# Fitting a nanobody to the strands of an auxin-induced protein

A face built from β-strands asks a binder to cover greasy side chains while finding partners for the polar groups among them. On this auxin-induced protein from Glycine subgen. Soja, leucines and valines lie beside glutamines, a lysine and an arginine, with loops bordering the site. Every structure and binding effect here is a computed estimate that experiments would have to confirm.

The target: MDEDAPPQKRLKAPEVAIKVQMQGIAVVRAVNLTTLDGYDQLVDELEKMFDIKGQLQNKNKWVVLYADDDGDTILVGDEPWPEFCQVVRRILICSSQAVHY

The starting nanobody: QVQLVESGGGVVQAGGSLRLSCAASGSDFITLVTAWYRQAPGNVRRLVAAILGSGTPINYEDSVRGRFTISRDNAENTVSLQMNSLKPEDTAIYYCNVIFLDLTTEQIGSSWGQGTQVTVSS

The predicted pose of the binder on its target:
Amino acid sequence: MDEDAPPQKRLKAPEVAIKVQMQGIAVVRAVNLTTLDGYDQLVDELEKMFDIKGQLQNKNKWVVLYADDDGDTILVGDEPWPEFCQVVRRILICSSQAVHY
Amino acid sequence: QVQLVESGGGVVQAGGSLRLSCAASGSDFITLVTAWYRQAPGNVRRLVAAILGSGTPINYEDSVRGRFTISRDNAENTVSLQMNSLKPEDTAIYYCNVIFLDLTTEQIGSSWGQGTQVTVSS
């Protein structure tokens, strides 16, 4: 590919930033998975973008899900990273302890 | 807008069983997480069990592990909590909570049921 192609602003694959939504946060973020090497880096990036460093590792309080092409909602992390990258369309961060009294 | 209908509560002797059900209804949503919470008198509402929209359980409170089973019936869009070997300390109001993606607003929301009383007598 001619490197002069960037003026088109389209990338070779859908480098569509994957929409990332977090429960309780109205602002939707995006992540580019092509810059990441695996789930550890994904978690770090998600924590950075929502300013919740260290918190997503607490799986008793947080669930990270993704939506695939079929509209199914699946837990992030159970499949090989390359397979995940091919199917993910949206990342959803949910709190299993969203309500406290 | 997701509306929840809870059922299955009641009075039962220690050692008995109950099955709670939570049916979610509405238009233009995808269920992400459904959870059961309980609130005993004088206490805060606490998570009991949670399940993904796919039907994979993801959390159980330690005190109910091995006794309670959360499950999902995708055909009926219903989540159940099977409670076996009930103890007096399981006495509480049980609430269903659904976390959903609203397809119209593209926002994550949540809904609560009105609660169903479970009373376990000695």
């Amino acid at each position: 590919m001619d490197e002069d192609a960037p003026p088109q602003k389209r990338l070779k694959a859908p480098e569509v930033a994957i929409k990332v939504q977090m429960q309780g946060i109205a602002v939707v973020r995006a992540v580019n998975l092509t810059t990441l090497d695996g789930y550890d880096q994904l978690v770090d990036e998600l924590e950075k973008m929502f300013d919740i460093k260290g918190q997503l590792q607490n799986k008793n309080k947080w669930v990270v899900l993704y939506a695939d092409d079929d509209g199914d909602t699946i837990l992030v992390g159970d499949e090989p990273w390359p397979e995940f990258c091919q199917v993910v369309r949206r990342i959803l961060i949910c709190s299993s302890q969203a309500v406290h009294y | 807008q997701v509306q929840l209908v809870e059922s299955g509560g009641g009075v039962v002797q220690a050692g008995g069983s109950l099955r709670l059900s939570c049916a979610a209804s509405g238009s233009d949503f995808i269920t992400l997480v459904t959870a059961w919470y309980r609130q005993a008198p004088g206490n805060v509402r606490r998570l009991v069990a949670a399940i993904l929209g796919s039907g994979t359980p993801i959390n159980y409170e330690d005190s109910v592990r091995g006794r309670f089973t959360i499950s999902r019936d995708n055909a009926e869009n219903t989540v159940s909590l099977q409670m076996n070997s009930l103890k007096p300390e399981d006495t509480a109001i049980y609430y269903c909570n659904v976390i959903f993606l609203d397809l119209t607003t593209e926002q994550i929301g949540s809904s609560w049921g009105q609660g169903t009383q479970v009373t376990v007598s000695s």

Numbering runs sequentially along each chain, without an antibody scheme. Swaps are always in the nanobody, and each mutant is made from, and compared with, the running best.

## L32->M/I108->V

In CDR1, L32 rests on target L65, T73, L92 and C94, while I108 in CDR3 covers target Q21, M22, Q23 and L92. Changing both is predicted to be severely damaging. No reliable binding geometry emerges, so there are no new contacts to read, and either swap could be responsible.

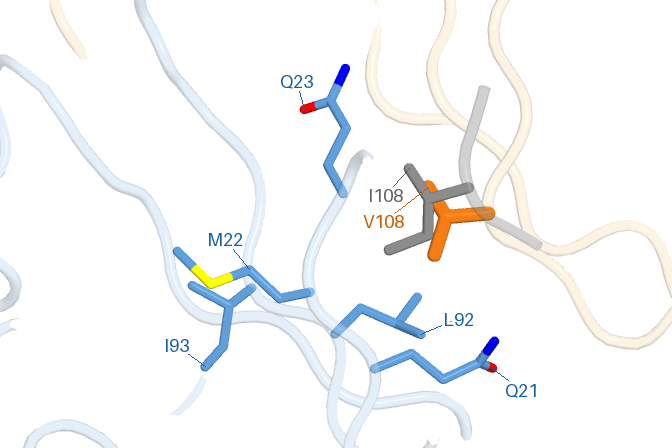
I108->V is shown by target Q21, M22, Q23 and L92, with the old side chain gray, the new one orange and the target's residues blue. Dashes in these pictures mark polar contacts in a single prediction; the text goes by what most predictions agree on, which may be fewer bonds.

## S54->A/Q107->M

S54 in CDR2 grazes target T73, and Q107 in CDR3 brushes target Q21, I25, A26 and V28. These swaps are predicted to be tolerated, with essentially no change. The methionine settles on target A26, but binder L32 loses target L65, perhaps an even trade. The starting design remains the running best.

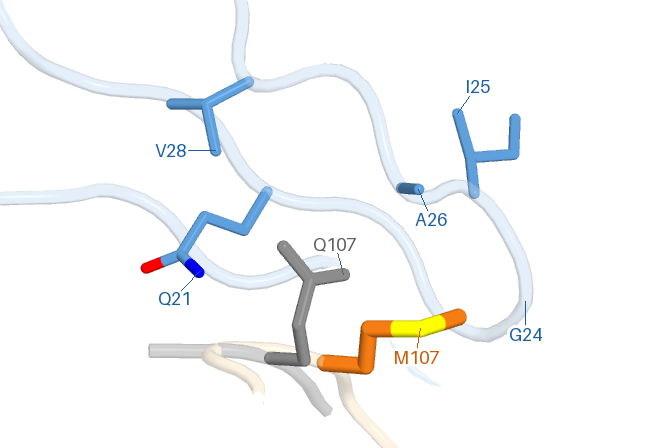
Q107->M is shown with target Q21, I25, A26 and V28.

## L32->R/V33->I

L32 occupies the patch around target L65 and L92, and its neighbor V33 lightly touches target V63, L65 and C94. The prediction for this mutant is severely damaging, with no dependable pose. Burying arginine's charge on a largely nonpolar patch is a plausible cause.

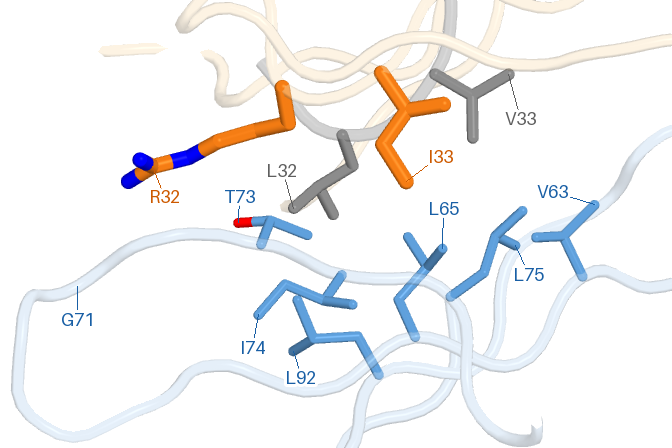
L32->R/V33->I is shown near target V63, L65, T73 and L92.

## T31->N/V33->I

In CDR1, T31 only skims target T73, and V33 has its loose contact with target V63, L65 and C94. This pair is predicted to be advantageous and becomes the running best.

N31 stays marginal, while I33 packs against target V63 and L65, suggesting that its extra carbon fills a gap. Binder Q107 gains a hydrogen bond to the target's A26 backbone, though L32 loses target L65 and framework Y37 loses its bond to target S96. The advantage also points toward arginine as the previous mutant's problem.

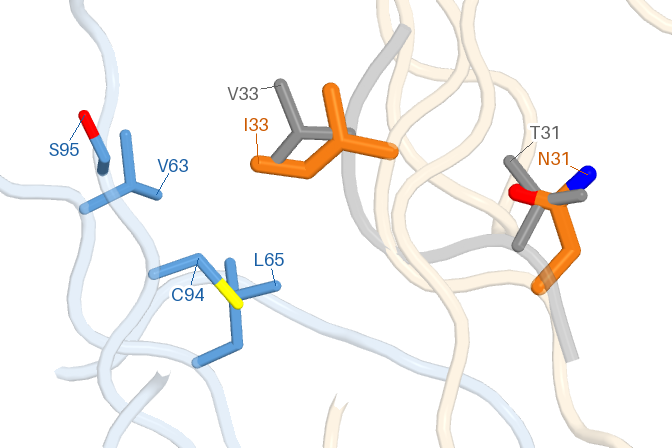
T31->N/V33->I is shown with target V63, L65, C94 and S95.

## N31->T/I58->V

N31 sits at the fringe of target T73, and I58 in CDR2 now makes only glancing contact with target V63 and L75. Restoring threonine and trimming the isoleucine is predicted to be advantageous, and both swaps carry forward.

V58 lies against target V99, and T31 makes a backbone hydrogen bond to target T73. Binder L47 and A50 reach target A98 and L52 reaches target I74, although I33 lets go of target V63. The smaller valine may let the target's 98–100 loop nestle closer, but neither swap is tested alone.

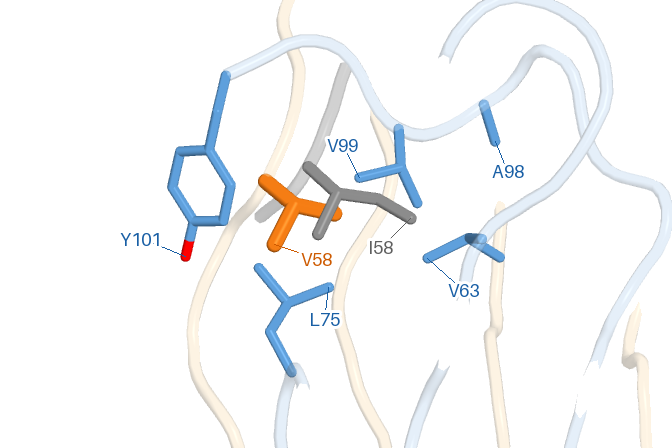
I58->V is shown with target V63, L75, A98 and V99.

## A50->V/L101->Y

A50 in CDR2 touches target A98, and L101 in CDR3 lies across target Q21, R90 and L92. Enlarging both is predicted to be damaging. The tyrosine hydrogen-bonds to target Q21 and keeps L92, but V50 finds no stable partner, and binder L47 also loses target A98. Valine may crowd the spot where alanine fitted.

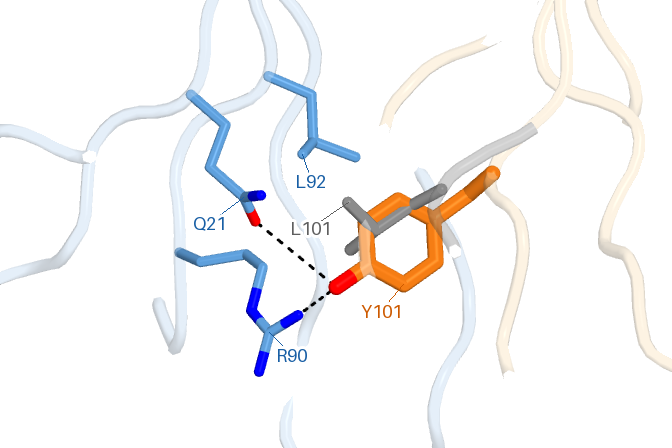
L101->Y is shown with target Q21, R90 and L92.

## N59->S/I108->L

N59 in CDR2 hydrogen-bonds to the target's A98 backbone and leans on A98 and H100. I108 spans target Q21 to Q23, L92 and C94. Together the swaps are predicted to be severely damaging. Serine, probably too short, holds no lasting contact. Leucine branches farther from the backbone than isoleucine and misses target L92 and C94, while binder L101 loses target Q21 and L92.

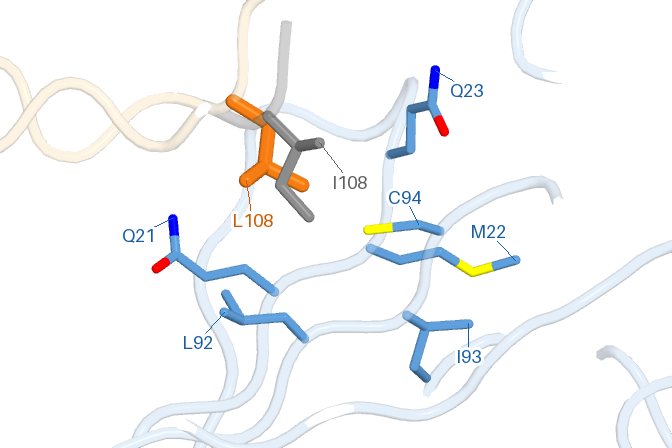
I108->L is shown with target Q21, M22, Q23, L92 and C94.

## L52->M/S54->A

In CDR2, L52 covers target I74 and L75, and S54 now hydrogen-bonds to the target's T73 backbone. The mutant is predicted to be highly damaging. M52 trades target I74 for L65, A54 loses the hydrogen bonding, and binder T31 loses its own bond to T73. S54->A was tolerated earlier, when serine only grazed T73, so its cost may depend on those bonds having formed.

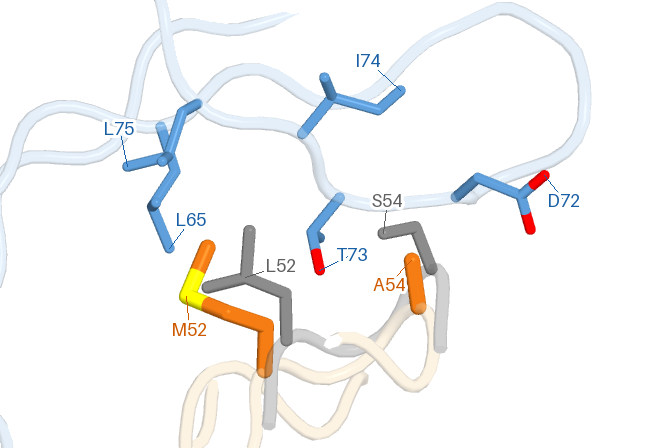
L52->M/S54->A is shown with target L65, T73, I74 and L75.

## I33->V/E106->D

I33 presses on target L65, and E106 in CDR3 forms a salt bridge with target K19 and a backbone hydrogen bond to target Q21. Shortening both is predicted to be severely damaging. D106 keeps those interactions and adds a salt bridge to target R90, but V33 scarcely reaches L65. The nanobody shifts, and L47 and A50 leave target A98, which seems to outweigh the added charge pairing.

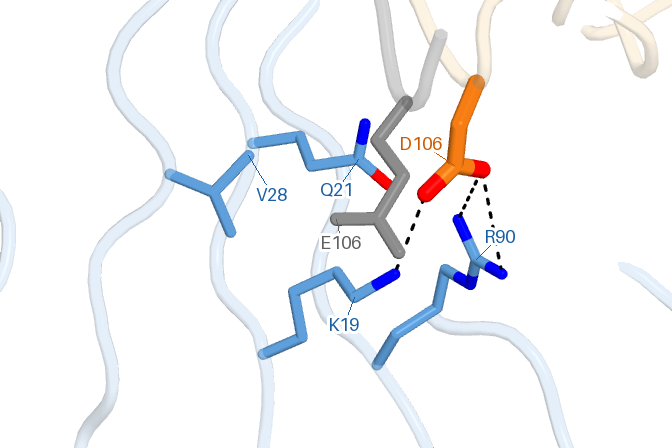
E106->D is shown with target K19, Q21, V28 and R90.

## L32->Y/I108->V

L32 and I108 both contact target L92 and C94, with L32 also on target T73. This combination is predicted to be severely damaging and gives no trustworthy pose. A bulky ring at 32 or lost reach at 108 could each disturb their shared patch.

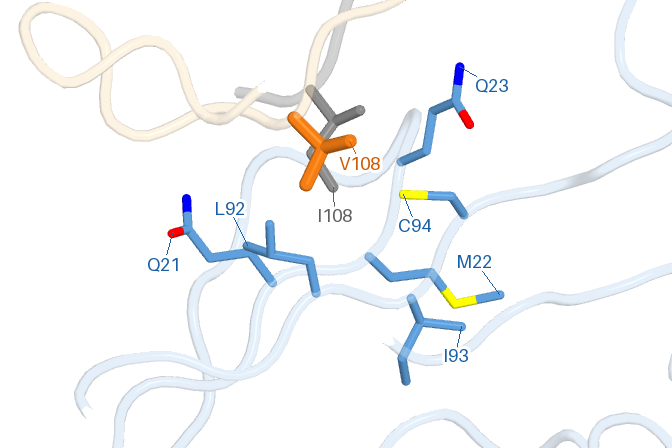
I108->V is shown with target Q21, M22, Q23, L92 and C94.

## V58->Y/E106->R

V58 sits against target V99, and E106 pairs with target K19. The predicted effect is strongly damaging. R106 keeps the backbone bond to target Q21 but loses the salt bridge, as expected of two positive charges. Y58 merely brushes target V63 and S96, and binder L47 and A50 lose target A98, so both ends of the interface appear to suffer.

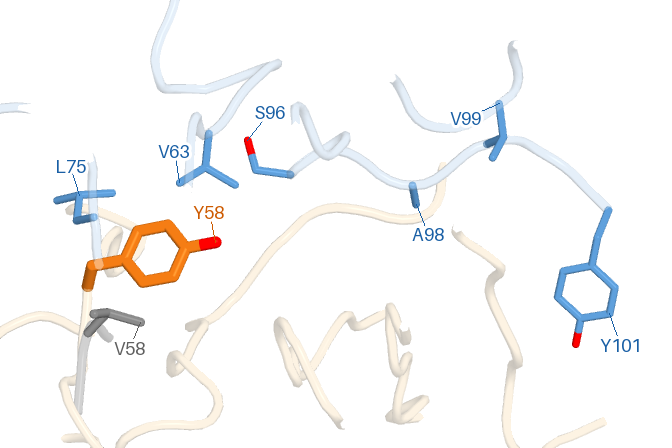
V58->Y is shown with target V63, L75, S96, A98 and V99.

## L32->F/I33->T

L32 contacts target T73, L92 and C94, with I33 next door on target L65. Replacing both is predicted to be severely damaging, and the complex cannot be modelled with confidence. Phenylalanine may be too broad, while threonine would bring a hydroxyl to a greasy surface.

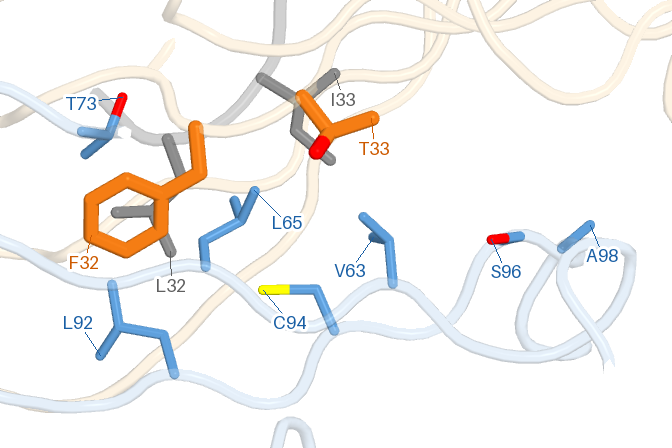
L32->F/I33->T is shown near target V63, L65, T73, L92 and C94.

## L32->I/S110->L

L32 rests on target T73, L92 and C94, whereas S110 in CDR3 hardly meets target Q23. This mutant is predicted to be advantageous and takes over as the running best.

I32 keeps leucine's partners and adds target L65 and a backbone hydrogen bond to target T73. Binder G53 also bonds to T73 and I30 reaches target G71, although I33 loses target L65 and L101 loses target L92. Isoleucine's β-branch favors an extended backbone, which may help seat CDR1 along the target strand. L110 remains peripheral, but a contribution from it cannot be excluded.

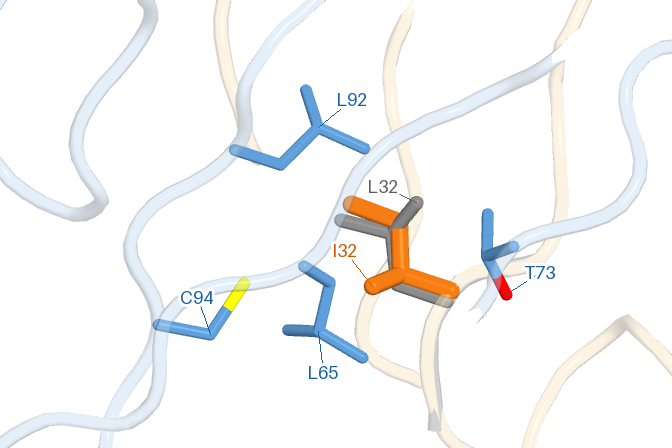
L32->I is shown with target L65, T73, L92 and C94.

## A35->L/V58->N

A35 in CDR1 just reaches target A98. V58 packs against target V99 and shares a backbone hydrogen bond with target H100. The two swaps are predicted to be severely damaging. L35 does contact A98, but binder L47 and A50 lose it, and N58 only skims target L75 and V99. Leucine may wedge the loop away, and polar asparagine is probably a poor partner for V99.

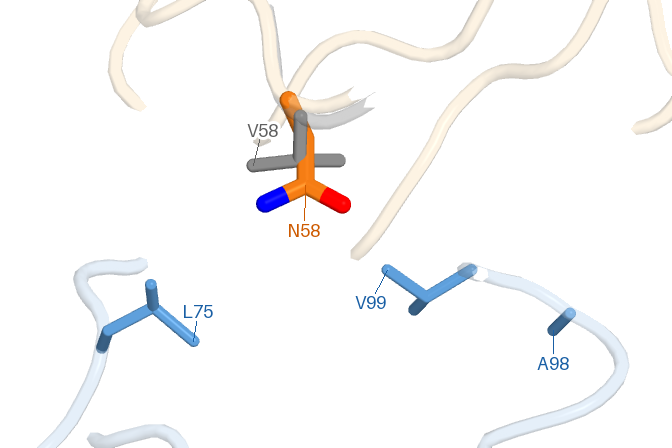
V58->N is shown with target L75, A98 and V99.

## V58->Y/E106->D

V58 holds target V99 and H100, while E106 now lies against target K19 and forms salt bridges with both K19 and R90. This pairing is predicted to be damaging. D106 preserves the bridges but loses the packing. Y58 moves onto target V63, L75 and S96, and binder L47 and A50 release target A98. The ring's new contacts apparently do not replace the grip on the loop.

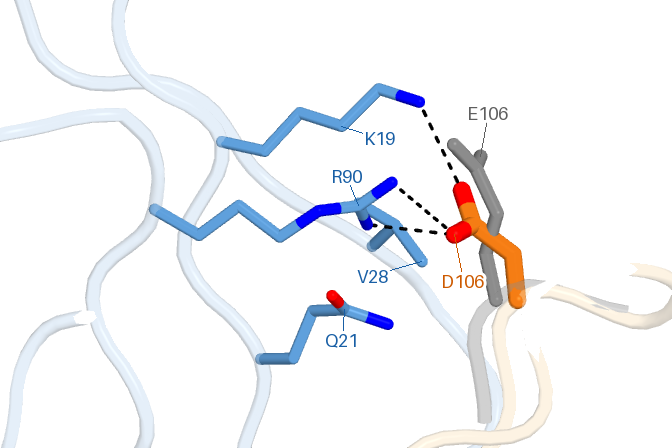
E106->D is shown with target K19, Q21, V28 and R90.

## V58->Y/I108->V

V58 meets the target's loop at V99 and H100, and I108 stretches from target Q21–Q23 to L92 and C94. Here the prediction is severely damaging. Y58 packs only on target V63, and V108 retains Q21–Q23 but falls short of L92 and C94. Leucine at 108 lost the same partners, suggesting that isoleucine's length and branching both matter.

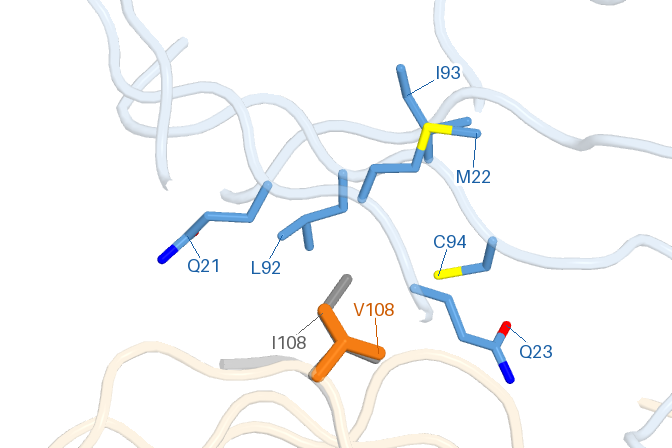
I108->V is shown with target Q21, M22, Q23, L92 and C94.

## I32->L/V58->Y

I32 covers target L65, T73, L92 and C94, and V58 adjoins target V99 and H100. Swapping both is predicted to be severely damaging. L32 gives up L65 and the backbone bond to T73. Y58 again turns to target V63, while binder L47, A50 and N59 lose interactions with target A98. Each swap seems to loosen a different anchor.

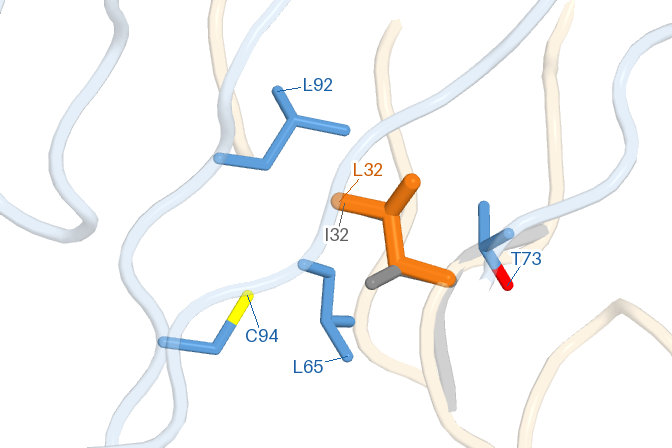
I32->L is shown with target L65, T73, L92 and C94.

## What this target wants

The best design overall carries L32->I/V33->I/I58->V/S110->L. It is predicted to be strongly advantageous over the start, with a confidently modelled interface.

Its sequence: QVQLVESGGGVVQAGGSLRLSCAASGSDFITIITAWYRQAPGNVRRLVAAILGSGTPVNYEDSVRGRFTISRDNAENTVSLQMNSLKPEDTAIYYCNVIFLDLTTEQIGLSWGQGTQVTVSS

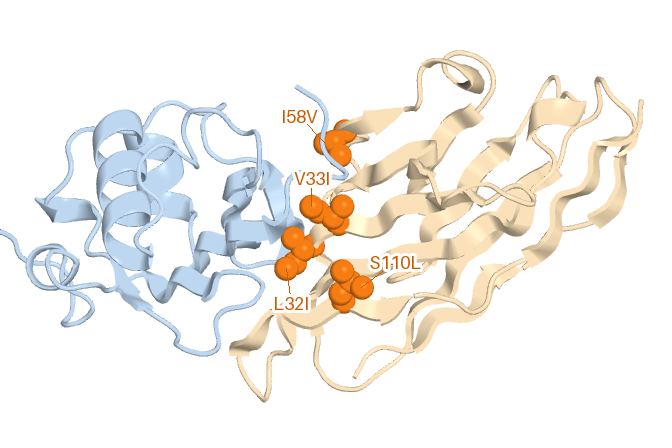
The whole final complex is shown with the target pale blue, the binder pale orange and side chains that differ from the start as orange spheres.

Since the swaps came in pairs, preferences at single positions are inferences. The predictions favor isoleucine at binder positions 32 and 108, over the patch around target L92 and C94, with another isoleucine at 33. They favor leucine at 52 against target L65, I74 and L75, and serine at 54, which joins the backbones of 31, 32 and 53 in hydrogen bonding to target T73.

At the target's 98–100 loop, the favored set is L47, a small A50, a compact V58 and a hydrogen-bonding N59. Across the site, binder L101 covers target Q21 and R90, and glutamate at 106 complements target K19 and R90.

The predictions argue against rings, methionine or arginine at 32, valine or leucine at 108, tyrosine or asparagine at 58, added bulk at 35 or 50, and a positive charge at 106. New contacts are worth little here if they cost the binder its hold on target T73 or A98.